Engineer: The target is a CAP domain-containing protein from Flavobacteriaceae: MRLLLVSLIMVFLASSCSPDPIEPTDIPSAINAVEVEHELLGIVNAHRSALGQGDLAFSPVAYEHANDHNDYMVATGSLSHHNFSLRASQISSETNAEFVAENIAKGYSTAAEAFQNWLDSPNHKNTLEDDFTHTAISVKVDDNGTFYYTQLFYR

The starting binder is a nanobody, numbered sequentially along its chain: QVQLQESGGGLVQTGGSLRLSCKASGRTSSIRYMAWSRQAPGKQREFVASIYPSSGFAYYSGSVKGRFTVSRDNAKETVYLQMNDLKPEDSAVYYCAAGVNFGNFVKLSSYDYWGRGTQVTVSS

Analyst: Every structure here, and every gain, loss or tie in binding, is computed rather than measured.

Engineer: Tell me what swapping the binder's tyrosine 52 to phenylalanine does to predicted affinity.

Analyst: Lowers it. In CDR2, Tyr52 rests against the target's Glu39. Phenylalanine keeps the ring and that contact but lacks the hydroxyl, and the binder shifts on the target. The contacts don't explain the loss. The starting sequence remains the working design.

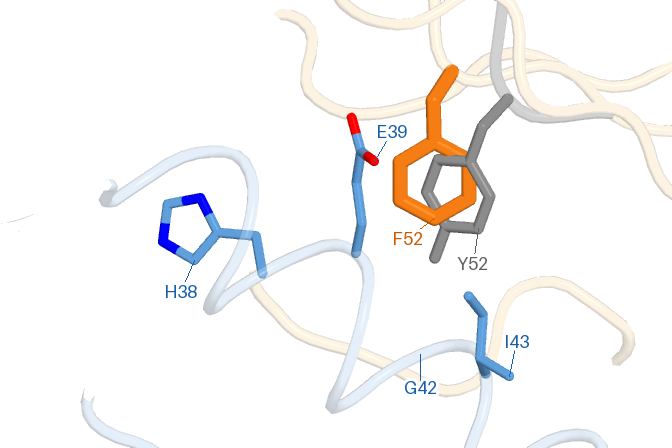
Tyrosine 52 to phenylalanine, with the old side chain gray, the new one orange, and target residues His38, Glu39, Gly42 and Ile43 blue. Only one of the repeated predictions is pictured each time, with dashes for its possible hydrogen bonds; the text counts only contacts that most of the models share.

Engineer: Would a candidate with serine 110 to tyrosine be predicted to bind weaker than the working design, or stronger?

Analyst: Much stronger, most likely. Ser110, in CDR3, has no lasting contact with the target. Tyrosine reaches Asp55 in a target loop, lying against it and forming a hydrogen bond. Elsewhere, the binder's Arg32 and Tyr52 settle against target His38, and Tyr52 hydrogen-bonds to its backbone. The longer side chain may therefore help seat the whole interface. This becomes the working design.

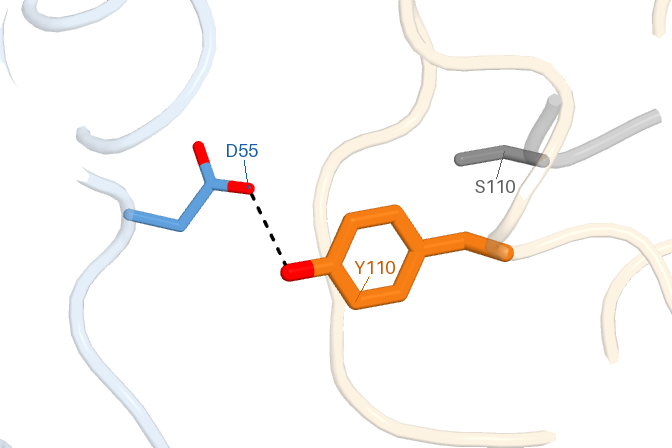
Serine 110 to tyrosine, shown with the target's Asp55.

Engineer: Good or bad for modelled binding: phenylalanine 105 to valine?

Analyst: Very bad. This CDR3 ring lies over Gly42 and Ala46 on a target helix, where small residues leave room for a broad side chain. Valine is hydrophobic too, but apparently too short to keep hold there. The binder's Tyr52 also loses its contacts with target His38. Phe105 stays.

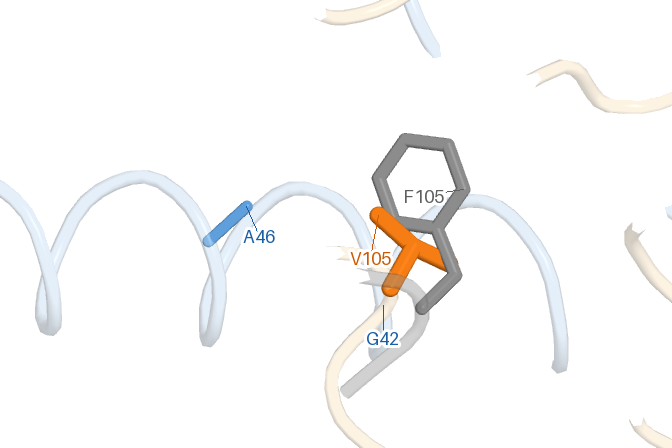
Phenylalanine 105 to valine, with the target's Gly42 and Ala46.

Engineer: What does serine 54 to lysine do to computed affinity?

Analyst: Lowers it sharply. Ser54, in CDR2, sits against the target's Glu35. Lysine might seem a natural partner for that acid, but it touches it without forming a salt bridge. The binder's Arg32 gains a hydrogen bond to target His38, while its Tyr52 and Phe102 lose their packing against target His38 and Glu37, respectively. The extra length may unsettle neighbouring contacts, and serine is kept.

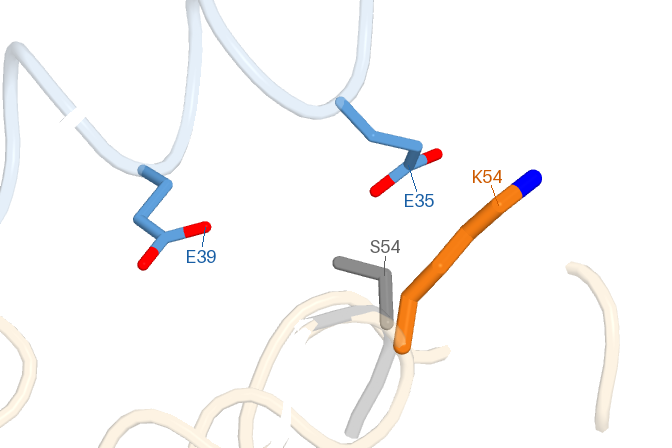
Serine 54 to lysine, with the target's Glu35 and Glu39.

Engineer: Would you expect weaker or stronger binding from phenylalanine 57 to leucine?

Analyst: Weaker, most likely. Phe57, in CDR2, covers a hydrophobic patch formed by the target's Ile43 and Ala112. Leucine meets target Phe115 instead, and the binder moves. New hydrogen bonds appear, from binder Tyr52 to target Glu39 and binder Tyr59 to target His47, but the binder's Arg32 loses its salt bridge to target Glu35 and its contact with His38. The ring seems to hold a more favorable orientation, so it stays.

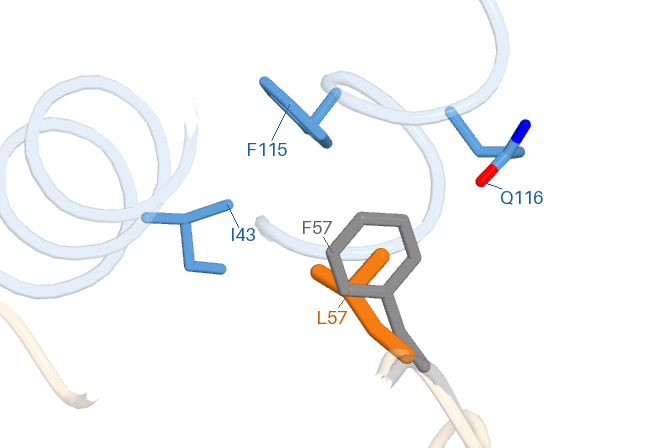
Phenylalanine 57 to leucine, with the old binder laid onto the new pose beside target Ile43, Phe115 and Gln116.

Engineer: Is tyrosine 52 to aspartate good or bad for predicted binding?

Analyst: Very bad. In the working design, Tyr52 lies against the target's His38 and Glu39 and hydrogen-bonds to the His38 backbone. With aspartate, the binder cannot be placed reliably, so there are no new contacts to interpret. Removing the ring and putting a negative charge near Glu39 are both plausible causes. The swap is dropped.

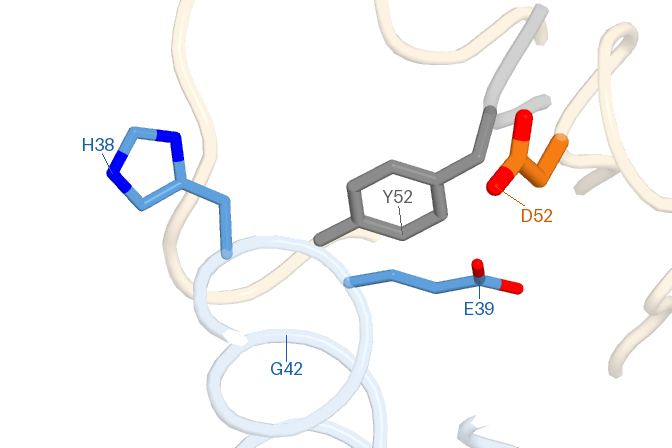
Tyrosine 52 to aspartate, with the target's His38, Glu39 and Gly42.

Engineer: Tell me what asparagine 104 to arginine does to expected affinity.

Analyst: Lowers it greatly. Asn104, in CDR3, nestles against the target's Asn45 and hydrogen-bonds to its backbone, as well as to Ser49 and Asp55. Its compact amide can both donate and accept hydrogen bonds. Arginine is much longer and its side chain only donates, so it probably cannot fit that network, though this candidate's structure is too uncertain to tell. Asn104 remains.

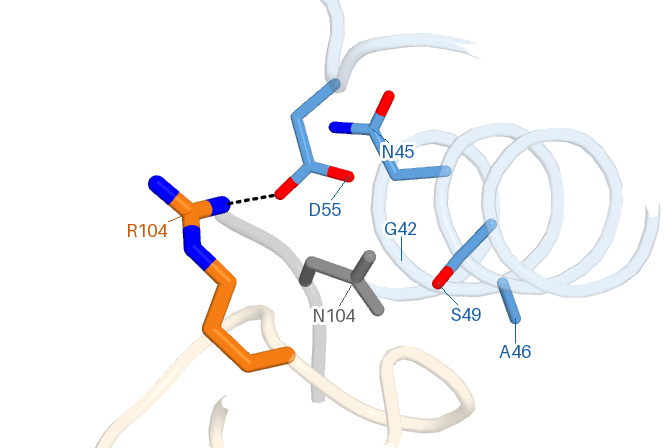
Asparagine 104 to arginine, with target residues including Asn45, Ser49 and Asp55.

Engineer: Would phenylalanine 105 to tyrosine bind weaker or stronger in the predictions?

Analyst: Far weaker, most likely. Phenylalanine fits over the target's Gly42 and Ala46, whereas the tyrosine candidate finds no convincing position. The only addition is a hydroxyl, which may crowd the helix or be buried without a polar partner. The working design is unchanged.

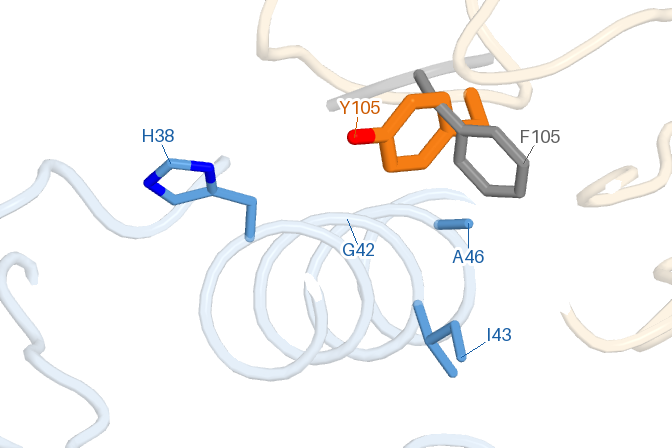
Phenylalanine 105 to tyrosine, with the target's His38, Gly42, Ile43 and Ala46.

Engineer: Good or bad for computed binding: glycine 103 to proline?

Analyst: Bad, by a wide margin. Gly103, in CDR3, uses its own backbone to hydrogen-bond to the target's Asn45. With proline, no dependable complex emerges. Proline has no backbone amide hydrogen and cannot adopt many of glycine's conformations, so it could break the bond or reshape the loop. Glycine stays.

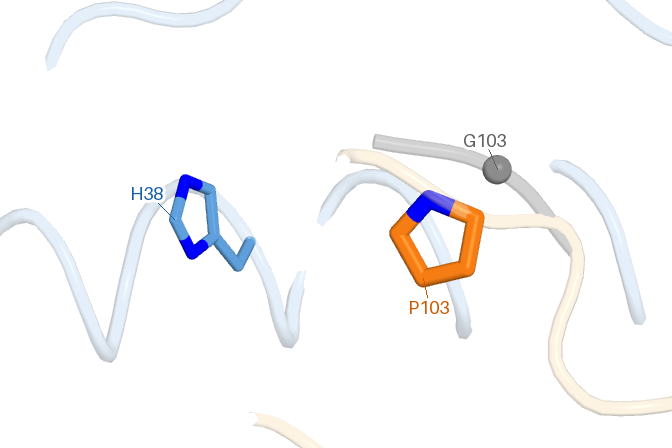
Glycine 103 to proline, shown with the target's His38.

Engineer: What does asparagine 101 to aspartate do to predicted affinity?

Analyst: Leaves it about unchanged. Either residue at this CDR3 position only grazes the target's His38. The two are similar in shape, and the added charge seems to matter little with so slight a contact. With no clear gain, the working design keeps Asn101.

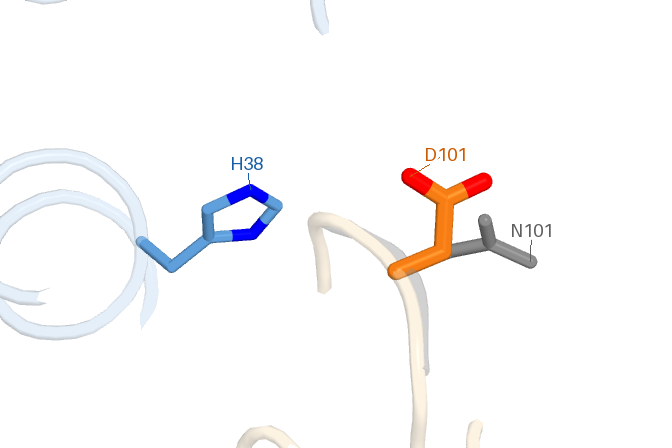
Asparagine 101 to aspartate, shown with the target's His38.

Engineer: Should I expect phenylalanine 105 to leucine to bind weaker than the working design, or stronger?

Analyst: Much weaker, most likely. Leucine still meets the target's Gly42 but loses Ala46. Contacts rearrange elsewhere: binder Tyr52 and Ser54 gain hydrogen bonds to target Glu39, while packing is lost at target Glu35, Glu37 and His38. Taken with valine and tyrosine, this suggests the site needs a flat ring with no polar tip. Phe105 is retained.

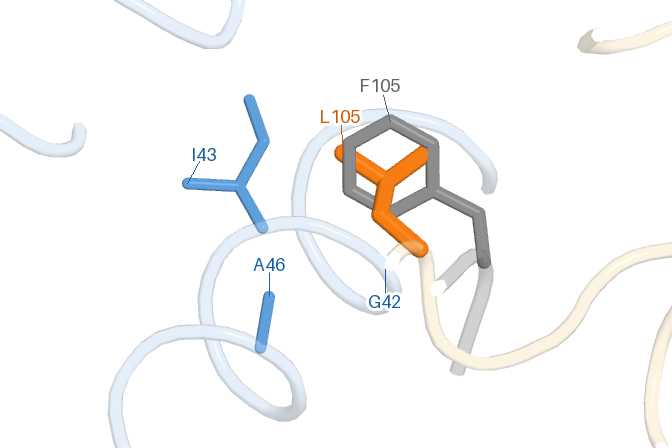
Phenylalanine 105 to leucine, with the target's Gly42, Ile43 and Ala46.

Engineer: Good or bad for modelled binding: valine 106 to threonine?

Analyst: Good. Val106, in CDR3, leans on the target's Ala46. Threonine has a similar branched shape, with a hydroxyl replacing a methyl, and only brushes that alanine. Meanwhile, the binder's neighbouring Lys107 gains a hydrogen bond to target Ser49. The benefit may be indirect, through a small adjustment of the loop. Thr106 joins Tyr110 in the working design.

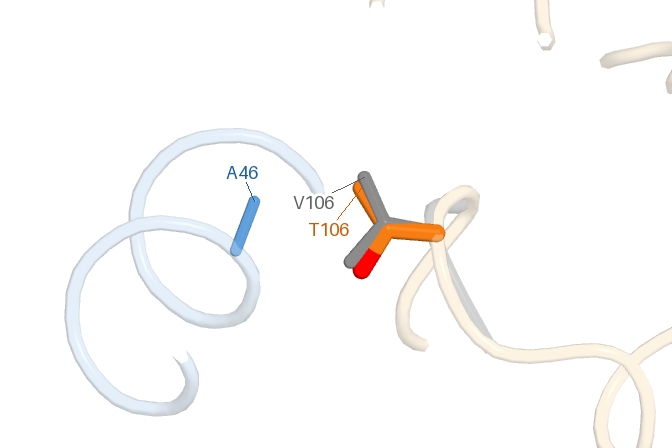
Valine 106 to threonine, shown with the target's Ala46.

Engineer: Tell me what tyrosine 52 to phenylalanine does to the predicted affinity of this working design.

Analyst: Raises it. Phe52 stays against the target's Glu39 but gives up tyrosine's packing and backbone hydrogen bond at His38. In return, binder Phe57 gains contact with target Glu39, and binder Phe105 with target Ile43. Closer packing of those rings may outweigh the lost bond. The same swap is unfavorable in the starting sequence, so its effect appears to depend on Tyr110, Thr106 or both. Phe52 is carried forward.

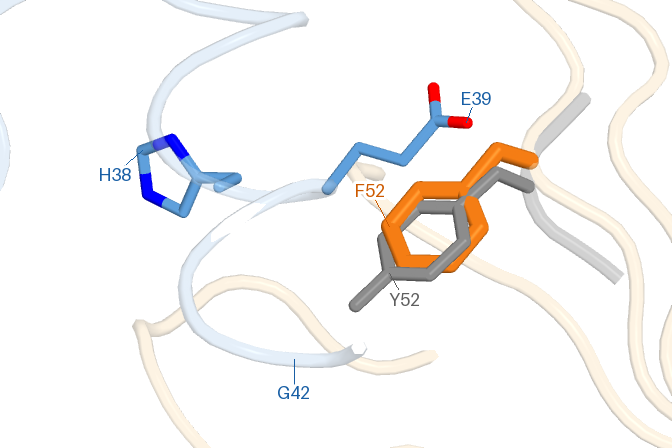
Tyrosine 52 to phenylalanine, with the target's His38, Glu39 and Gly42.

Engineer: Would phenylalanine 52 to serine be predicted to bind weaker or stronger?

Analyst: Far weaker, most likely. Serine hardly reaches the target's Glu39, where the ring sits. The binder's Arg32, Ser54 and Phe102 also lose packing against target His38, Glu35 and Glu37, respectively, and new contacts at target Ala46 don't compensate. As with aspartate, a small polar residue seems unable to replace the ring's bulk. Phe52 stays.

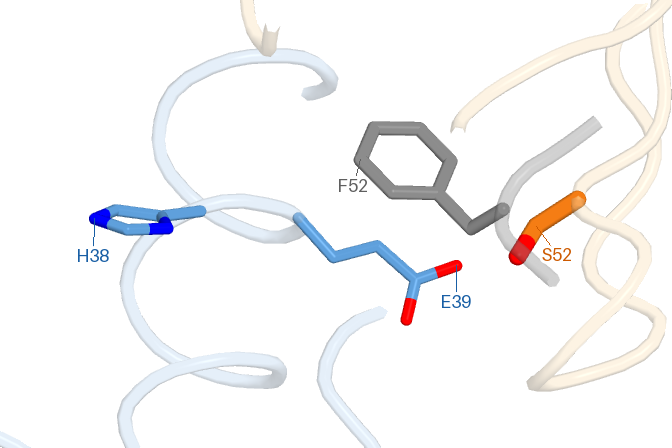
Phenylalanine 52 to serine, with the target's His38 and Glu39.

Engineer: Is lysine 107 to alanine good or bad for expected binding?

Analyst: Very bad. Lys107, in CDR3, lies along the target's Asp55 and forms a salt bridge with it. Alanine has neither the reach nor the charge, and the candidate's placement becomes uncertain. That suggests the charge pair is an important anchor, and lysine is kept.

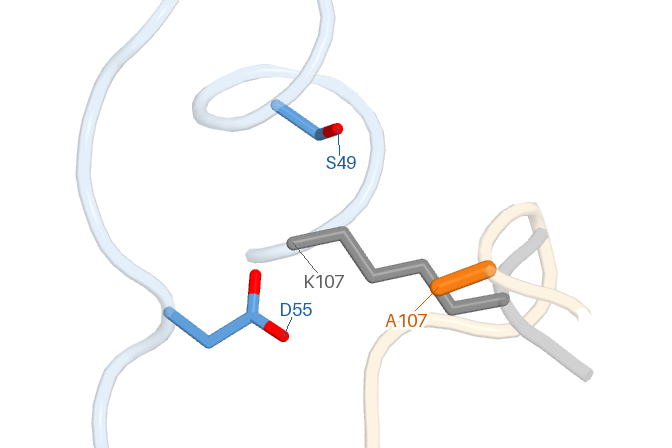
Lysine 107 to alanine, with the target's Ser49 and Asp55.

Engineer: What does phenylalanine 57 to tryptophan do to computed affinity?

Analyst: Lowers it steeply. Phe57 now fits against the target's Glu39, Ile43 and Ala112. Tryptophan is aromatic too, but yields no trustworthy arrangement of the complex. Its double ring may be too large for the space. Since leucine also falls short, shape seems to matter here as well as hydrophobicity. Phe57 remains.

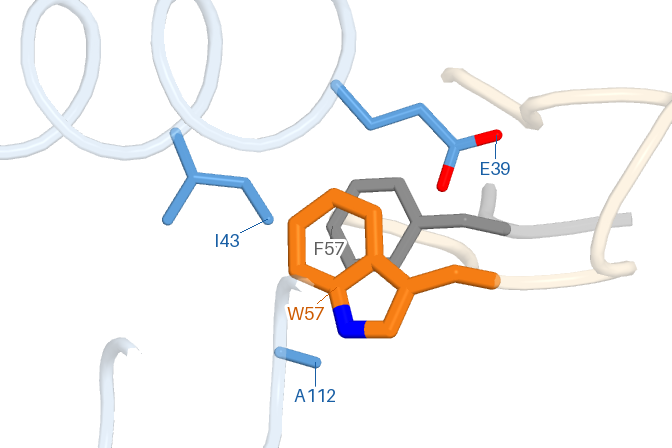
Phenylalanine 57 to tryptophan, with the target's Glu39, Ile43 and Ala112.

Engineer: Would you expect arginine 32 to tyrosine to bind weaker or stronger?

Analyst: Weaker, most likely. Arg32, in CDR1, forms a salt bridge with the target's Glu35 and rests against His38. Tyrosine spreads over target Val34, Glu35 and His38 but carries no charge. The broader contact apparently cannot make up for the salt bridge, so Arg32 stays.

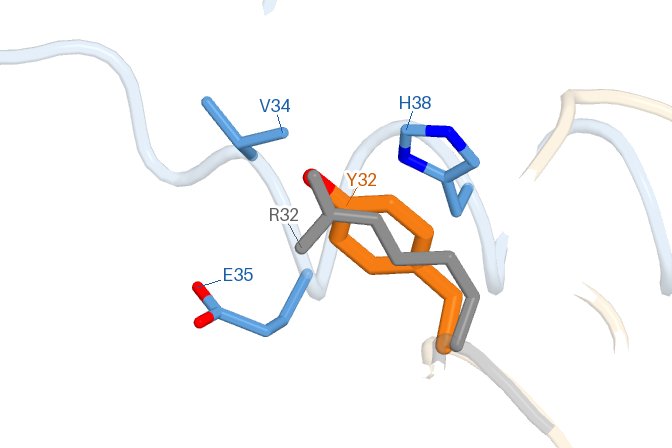
Arginine 32 to tyrosine, with the target's Val34, Glu35 and His38.

Engineer: Which design comes out best overall?

Analyst: The one combining serine 110 to tyrosine, valine 106 to threonine and tyrosine 52 to phenylalanine. It is predicted to bind far better than the start, and its interface is modelled with confidence. Its sequence is: QVQLQESGGGLVQTGGSLRLSCKASGRTSSIRYMAWSRQAPGKQREFVASIFPSSGFAYYSGSVKGRFTVSRDNAKETVYLQMNDLKPEDSAVYYCAAGVNFGNFTKLSYYDYWGRGTQVTVSS

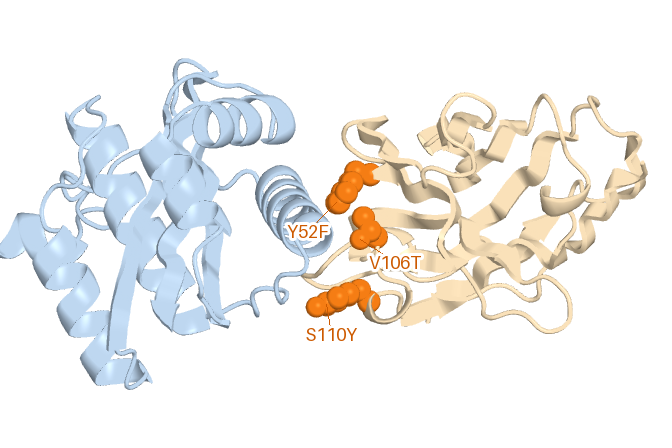
The whole final complex, with the target pale blue, the binder pale orange and the side chains that differ from the start as orange spheres.

Engineer: So what does this target want from a binder?

Analyst: The predictions favor aromatic rings against its helical surface, flanked by polar anchors. On the binder, that means phenylalanine at 105 over target Gly42, Ile43 and Ala46, phenylalanine at 57 against target Ile43 and Ala112, and a ring at 52 against target Glu39. Whether that ring is better with a hydroxyl depends on the rest of the binder. The binder's Phe102 also covers target Glu37, His38, Leu41 and Phe58, and its Ser55 hydrogen-bonds to target Glu39, though no swap tests either.

For the anchors, the predictions favor surrounding the target's Asp55 with the binder's positive Lys107, long hydrogen-bonding Tyr110 and compact Asn104, and pairing target Glu35 with binder Arg32. They also favor glycine at binder position 103, serine at 54 and threonine at 106, while 101 accepts asparagine or aspartate. They disfavor replacing the rings with smaller side chains, enlarging those at 57 or 105, putting long charged residues at 54 or 104, stiffening position 103 with proline, and giving up either salt bridge.